Student: The target is a bacterial type II secretion system protein E domain-containing protein from Chloroflexi bacterium RBG_13_56_8b, possibly a single domain of it: MVRRICPDCSHLIEAPVVEQIAYEKETGEKKTEFIYGTGCKSCAYTGYRGRIGIFEILTMSDTIRMMIANRVSSTEIRMQALKEGMVTMMNDGMRKVKGGITTPSEVLRNAYSTG

The starting design is a nanobody: QVQLVESGGGSVQAGGSLRLSCAASGYTSSILFTAWFRQAPGKGDERVAVIGSSGRSTNYADSVKGRFTISQDNAKNTVYLQMNSLKPEDTALYYCASRTYGYYGLGPMNWGQGTQVTVSS

Here is the predicted structure of the unmutated complex.
């Protein structure tokens, strides 16, 4: 779960370089300005109102079933899932950043919470 | 650990100009943006203008567009609000706030104490 940008105080602001780099790494797109909440009464000046989920879904392909049956490591299974086009939690989060729903800082903070 | 001090308020006739200053001290390199707010008697807070720390991102309330200009002087760690063509409706307590970016993402807002602007007809 990440916080949603408050719709009443959102503005484009040049992001810290670390957020620009993280976004480009996940999306392949260079972007220097992102939407941030600047603070208003309706968000108690936090810049955020409400929450949204970010998700990653593993599709159980025949290849992945065979890897599980052969007791292949979870790391190798994850690498195969990525090769097969699994949308990671980080990638889903950065797609929502592109849509102006949340900030890169929220997505990055949430990445520490997932294994 | 950013402290903000406003100055430049005062009384002025309608049509006049004032320049407000918001001087920042402490860990000013962590500031992501600075905003000017105003609170008129009997009204809620209004965000008047915002400037990103690079100076390239600015935004204005519709009520002040074309009359107010936000700017910064990085050498002095100071953000300015140039207020031209002032109207009695601009009478308010003006205060600045900044938001920092740190190790844990966005920090809390840091608030100044405010400077009074009074515009008489």
């Amino acid at each position: 779960m990440v916080r949603r940008i408050c719709p009443d105080c959102s503005h484009l602001i040049e992001a810290p370089v670390v957020e620009q780099i993280a976004y480009e790494k996940e999306t392949g797109e260079k972007k220097t300005e992102f939407i941030y909440g600047t603070g208003c009464k309706s968000c108690a000046y936090t810049g955020y109102r409400g929450r949204i989920g970010i998700f990653e879904i593993l599709t159980m392909s025949d290849t992945i079933r065979m890897m599980i049956a052969n007791r292949v490591s979870s790391t190798e299974i994850r690498m195969q899932a990525l090769k097969e086009g699994m949308v990671t939690m980080m990638n889903d989060g950065m797609r929502k950043v592109k849509g102006g729903i949340t900030t890169p800082s929220e997505v990055l903070r949430n990445a520490y919470s997932t294994g | 650990q950013v402290q903000l001090v406003e100055s430049g308020g005062g009384s002025v006739q309608a049509g006049g100009s004032l320049r407000l200053s918001c001087a920042a001290s402490g860990y000013t390199s962590s500031i992501l943006f600075t905003a000017w707010f105003r609170q008129a008697p009997g009204k809620g807070d209004e965000r008047v203008a915002v400037i990103g720390s690079s100076g390239r991102s600015t935004n204005y309330a519709d009520s002040v567009k074309g009359r107010f200009t936000i700017s910064q002087d990085n050498a002095k760690n100071t953000v300015y609000l140039q207020m031209n063509s002032l109207k009695p409706e601009d009478t308010a307590l003006y205060y600045c706030a900044s938001r920092t970016y740190g190790y844990y993402g966005l920090g809390p807002m840091n608030w100044g104490q405010g400077t009074q602007v009074t515009v008489s007809s």

How does it sit on the target?

Tutor: The prediction cannot place it reliably, so there are no contacts to describe. All structures and outcomes here are computed, not measured. Numbering runs sequentially along each chain, and each trial edits the running best, initially this nanobody.

Student: The first trial is N59L, in CDR2. What happens?

Tutor: It is a poorer predicted binder than the start. A polar amide becomes a hydrocarbon, but neither version has a trustworthy placement to explain the loss.

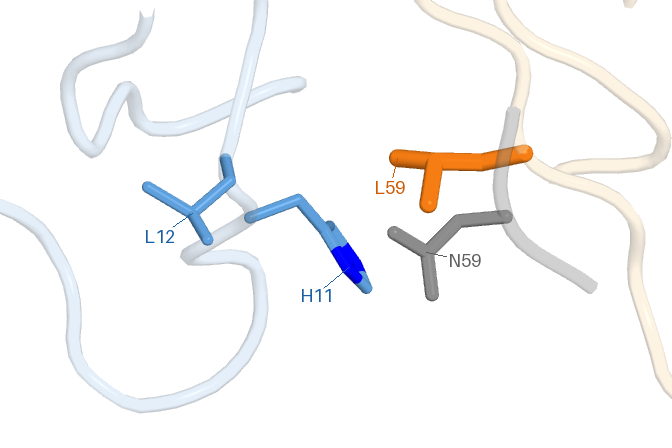
N59L near target H11 and L12, with the old side chain gray, the new one orange and target residues blue. Here and below, any dashes link polar atoms that lie close in one sampled model; the text follows the consensus of the predictions, so the two can differ.

Student: What about V50S, also in CDR2?

Tutor: It comes out behind in the prediction. Serine is smaller and more polar than valine, so lost hydrophobic surface may matter, though the binding mode is unresolved.

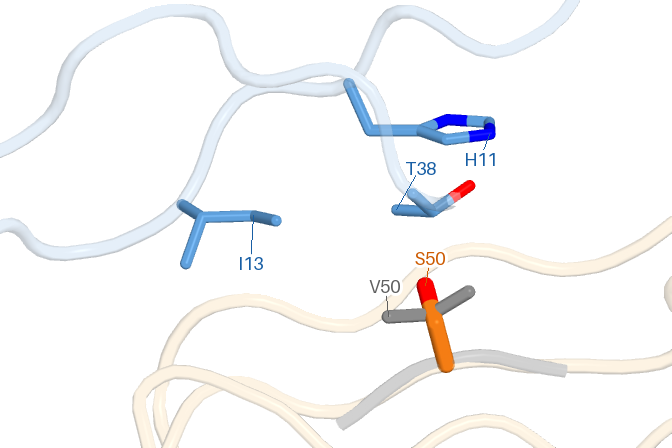
V50S with target H11, I13 and T38.

Student: And Y104D, in CDR3?

Tutor: Predicted binding is about the same. Trading an aromatic ring for a negative charge leaves the placement uncertain, and the edit is not kept.

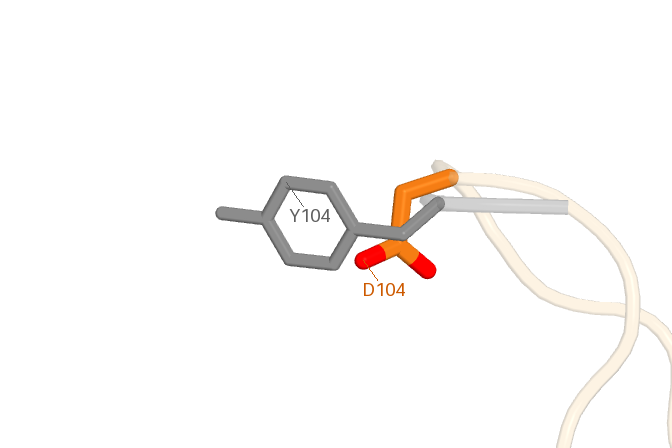
Y104D, with no target residue close enough to draw.

Student: What does G52D do in CDR2?

Tutor: It is predicted to diminish binding. Aspartate adds bulk and charge, but no dependable contacts show whether either is responsible.

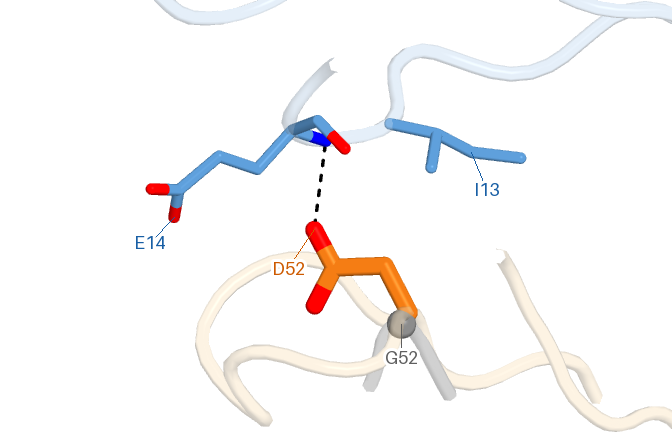
G52D beside target I13 and E14.

Student: Suppose S54D and N59V in CDR2 come together with Y101W in CDR3?

Tutor: That design is predicted to bind worse. It gains an acid, a branched hydrophobe and a larger ring at once, still without a settled position, so their effects cannot be separated.

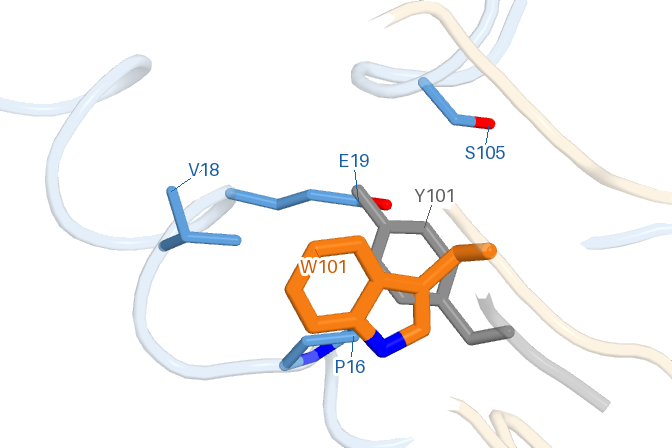
Y101W with target P16, V18, E19 and S105.

Student: What does V50A give?

Tutor: A poorer predicted binder, again with uncertain placement. Alanine is nonpolar yet loses as serine does, suggesting that valine's size or branching matters.

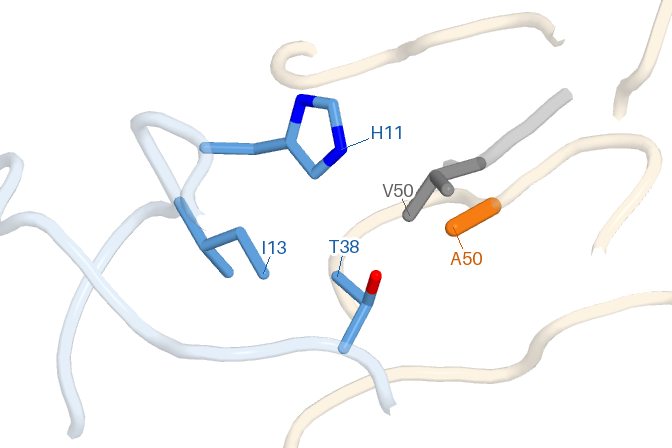
V50A with target H11, I13 and T38.

Student: How about F33Y in CDR1, with G52I?

Tutor: The pair falls behind in the prediction. Either the added hydroxyl or the bulky replacement for glycine could be the cause, and there is no reliable interface to consult.

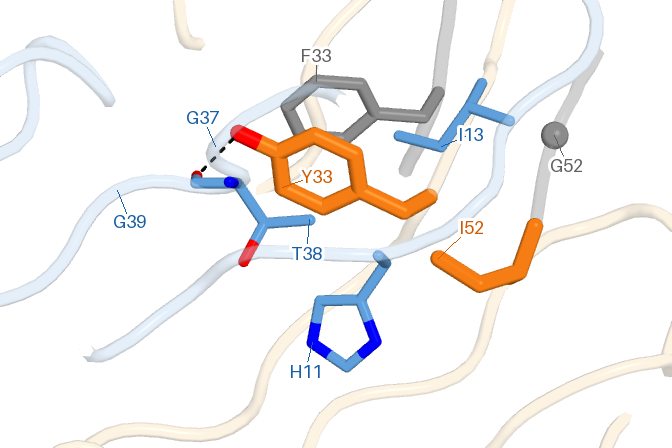
F33Y and G52I with target H11, I13, G37, T38 and G39.

Student: And L32F, in CDR1?

Tutor: It is a better predicted binder and becomes the running best. The nanobody now takes a definite position, with F32 against target I13, A15, P16 and Y36. The larger ring plausibly suits this mostly nonpolar patch.

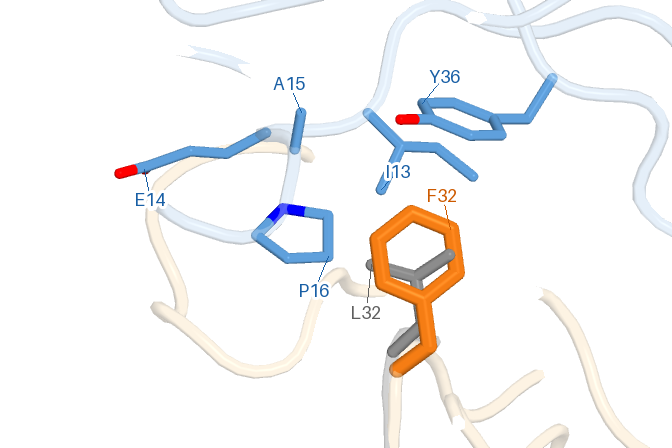
L32F with target I13, E14, A15, P16 and Y36.

Student: What follows from G52L and S57N in CDR2, plus L106F in CDR3?

Tutor: The design is predicted to bind far worse. Beforehand, G52 grazes target I13, and L106 rests on target Y48. Binder S57 touches target I13 and hydrogen-bonds to E33 and the E14 backbone. Afterwards the placement is unreliable. Crowding is possible, since all three residues grow, but none can be singled out.

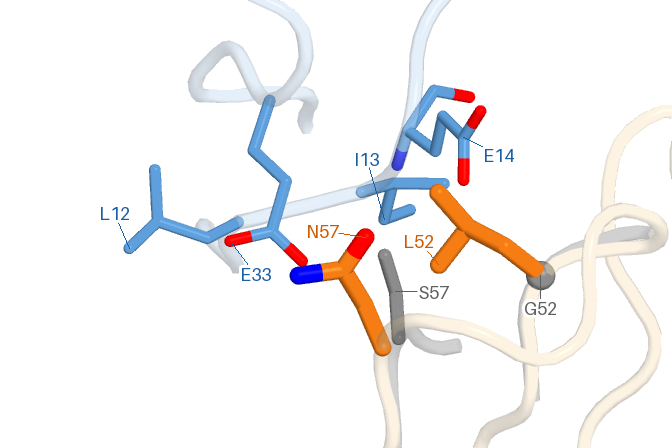
S57N and G52L laid onto the earlier design's pose, with target L12, I13, E14 and E33.

Student: What about S57H alone?

Tutor: It comes out behind in the prediction, and the defined binding position is lost. Histidine's ring probably cannot reproduce the small hydroxyl's hydrogen bonds to target E33 and the E14 backbone.

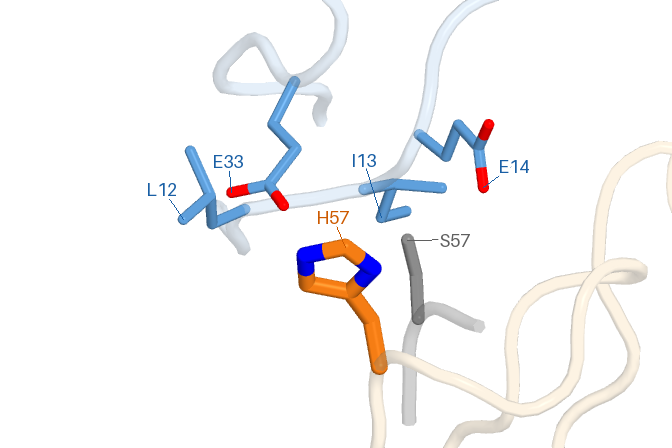
S57H with target L12, I13, E14 and E33.

Student: And S54T?

Tutor: Predicted binding is essentially unchanged, so S54 stays. Threonine retains the hydrogen bond to target E14 and adds packing against it, without evident benefit.

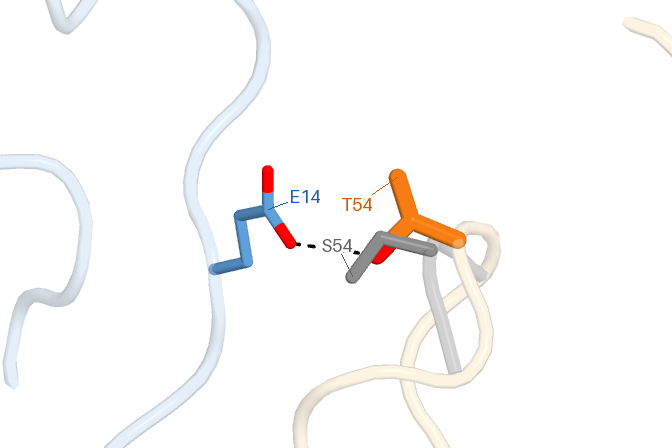
S54T beside target E14.

Student: How does V50R fare?

Tutor: It is a far poorer predicted binder. Valine sits against target T38, whereas the arginine variant has no dependable placement. With serine and alanine also losing, this spot appears to prefer a medium-sized hydrophobe.

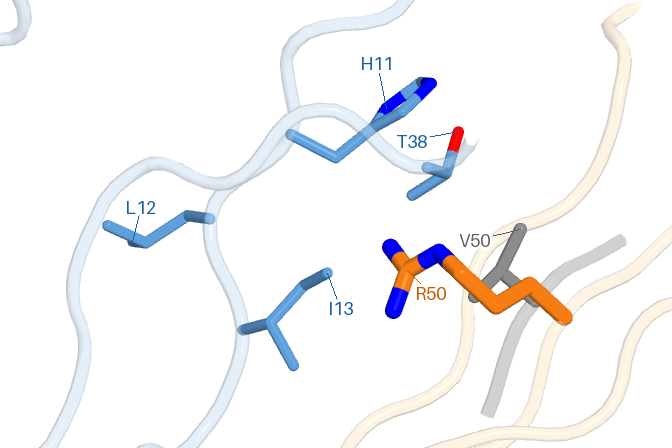
V50R with target H11, L12, I13 and T38.

Student: What if G52A and R56K in CDR2 join Y101R?

Tutor: Together they are predicted to diminish binding greatly. In the running best, R56 forms a salt bridge with target E14, while Y101 lies against target P16, V18 and E19 and hydrogen-bonds to E19. The variant cannot be placed with confidence. Losing the ring may matter, but the edits are not separated.

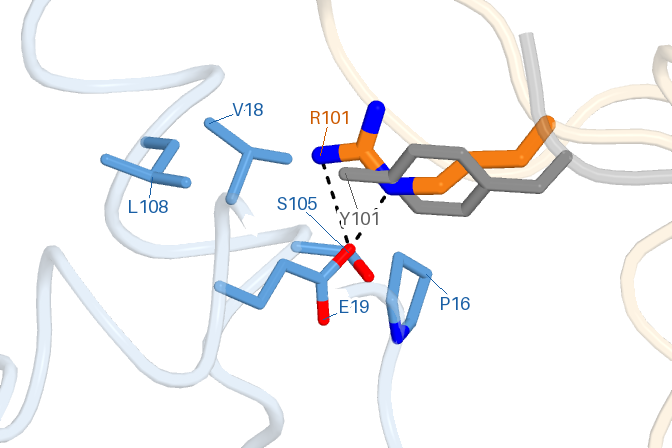
Y101R with target P16, V18, E19, S105 and L108.

Student: What about M109L, in CDR3?

Tutor: The modelled interface improves, and L109 joins F32 in the running best. Both side chains lean on target Y45, so the contacts do not explain the gain. The less flexible leucine may fit that ring more readily.

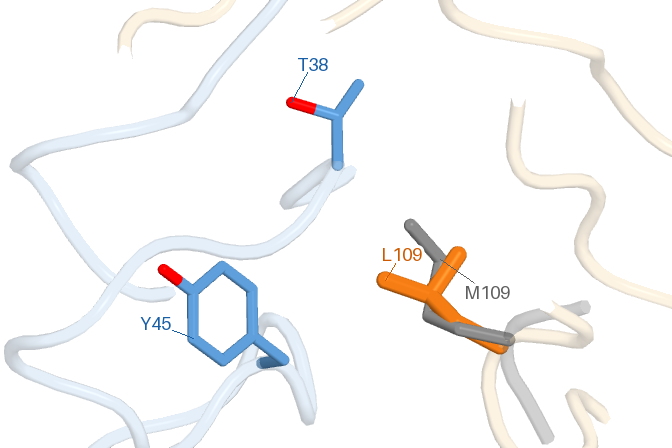
M109L with target T38 and Y45.

Student: And Y101M?

Tutor: The modelled interface deteriorates. Methionine keeps target P16 and reaches S105, but gives up V18 and E19, including the hydrogen bond. Binder L106 also loses contact with target Y36. Tyrosine's ring and hydroxyl seem better matched to this partly nonpolar, partly acidic surface.

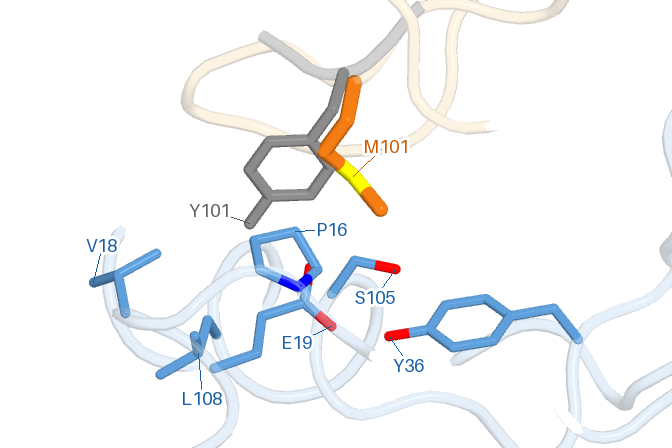
Y101M with target P16, V18, E19, Y36, S105 and L108.

Student: What happens with F32H, S54F and S57K?

Tutor: The prediction is about level, and none is carried forward. H32 loses target A15 but hydrogen-bonds to the E14 backbone. F54 trades a hydrogen bond to target E14 for packing along E14, A15 and P16. K57 replaces serine's hydrogen bonds with a salt bridge to target E33 and wider packing. Gains and losses may cancel.

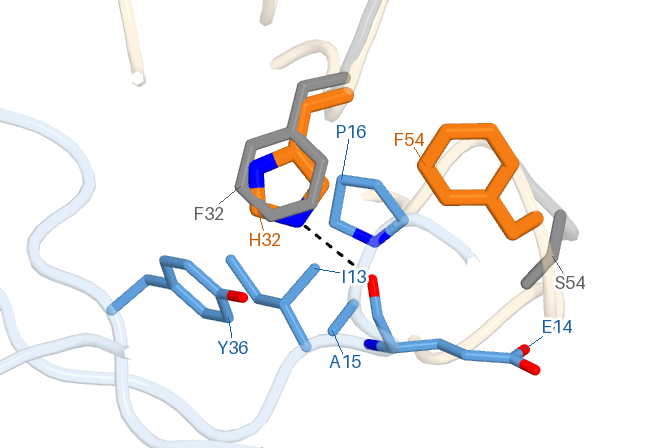
F32H and S54F with target I13, E14, A15, P16 and Y36.

Student: How about G52S, with G105F in CDR3?

Tutor: The pair is predicted to boost binding, and both enter the running best. Binder G105 only brushes target S105, whereas F105 lies against target R109, whose long side chain can support a ring. S52 lightly touches target E14 as well as I13.

Elsewhere, binder R56 and S57 gain packing against target E14. Binder R47 exchanges a hydrogen bond to the target G39 backbone for contact with T38, and binder R99 loses its hold on target G37 and T46. The new ring is a plausible contributor, but neither edit is tested alone.

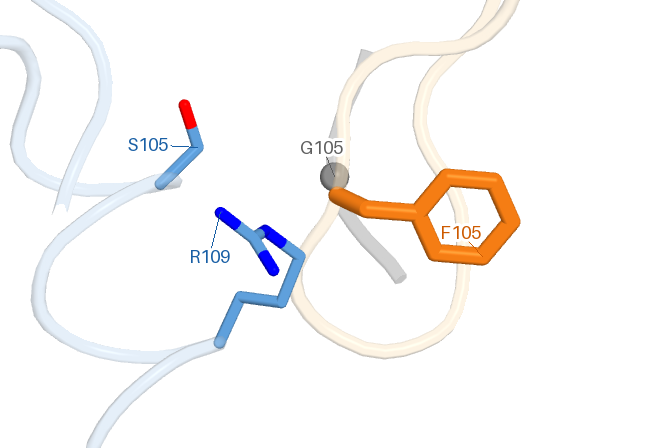
G105F with target S105 and R109.

Student: And F32L, with Y103G and Y104F in CDR3?

Tutor: That design comes out ahead in the prediction and becomes the running best. The restored L32 keeps target I13 and Y36 but lets go of A15 and P16. Position 103 has no persistent target contact either way. F104, lacking tyrosine's hydroxyl, adds target V18 and R109 to L108 and Y112, perhaps settling more closely against these helices.

Binder R99 recovers its contacts with target G37 and T46, while Y101 hydrogen-bonds to target E19 and leaves V18. The credit belongs to the combination.

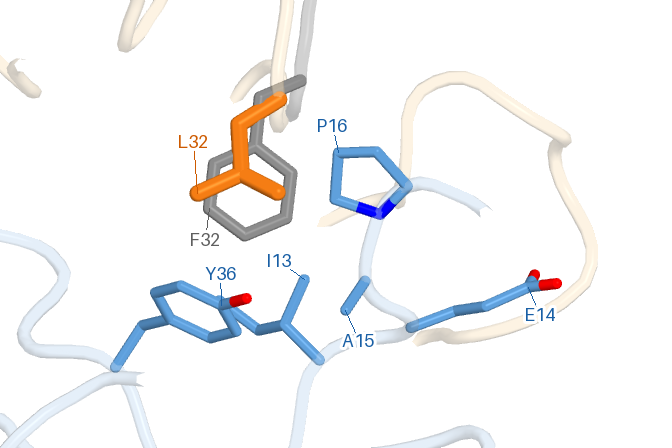
F32L with target I13, E14, A15, P16 and Y36.

Student: Which design is best overall?

Tutor: This last one, a far better predicted binder than the start, with a confidently modelled interface. It carries G52S, Y103G, Y104F, G105F and M109L: QVQLVESGGGSVQAGGSLRLSCAASGYTSSILFTAWFRQAPGKGDERVAVISSSGRSTNYADSVKGRFTISQDNAKNTVYLQMNSLKPEDTALYYCASRTYGGFFLGPLNWGQGTQVTVSS

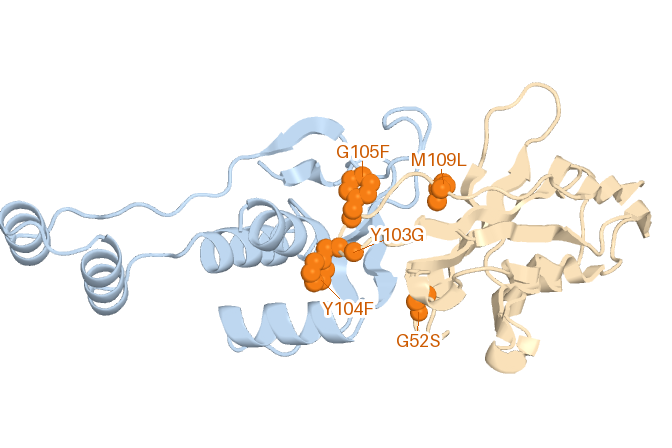
The final complex, with the target pale blue, the binder pale orange and side chains that differ from the start as orange spheres.

Student: So what does this target want from a binder?

Tutor: The predictions favor aromatic CDR3 side chains against the target's helices and nearby loop: Y101 on P16 and E19, F104 on V18, L108, R109 and Y112, and F105 on R109 and the strand residue R3. They also favor hydrophobic cover elsewhere, with binder L32 and F33 on target I13, V50 on target T38, L106 on target Y36, and L109 and framework W111 on target Y45. Phenylalanine at 32 helps the starting design but is dispensable in the final combination.

Polar contacts complete the modelled interface. Binder S54 and S57 offer small hydroxyls to target E14 and E33, R56 pairs its positive charge with target E14, and R99 hydrogen-bonds to the target backbone at G37, T38, Y45 and T46.

The predictions disfavor shrinking or charging V50, methionine at 101, histidine at 57 and leucine at 59. At 52, aspartate loses on its own, and serine is the only replacement that appears in an improved design.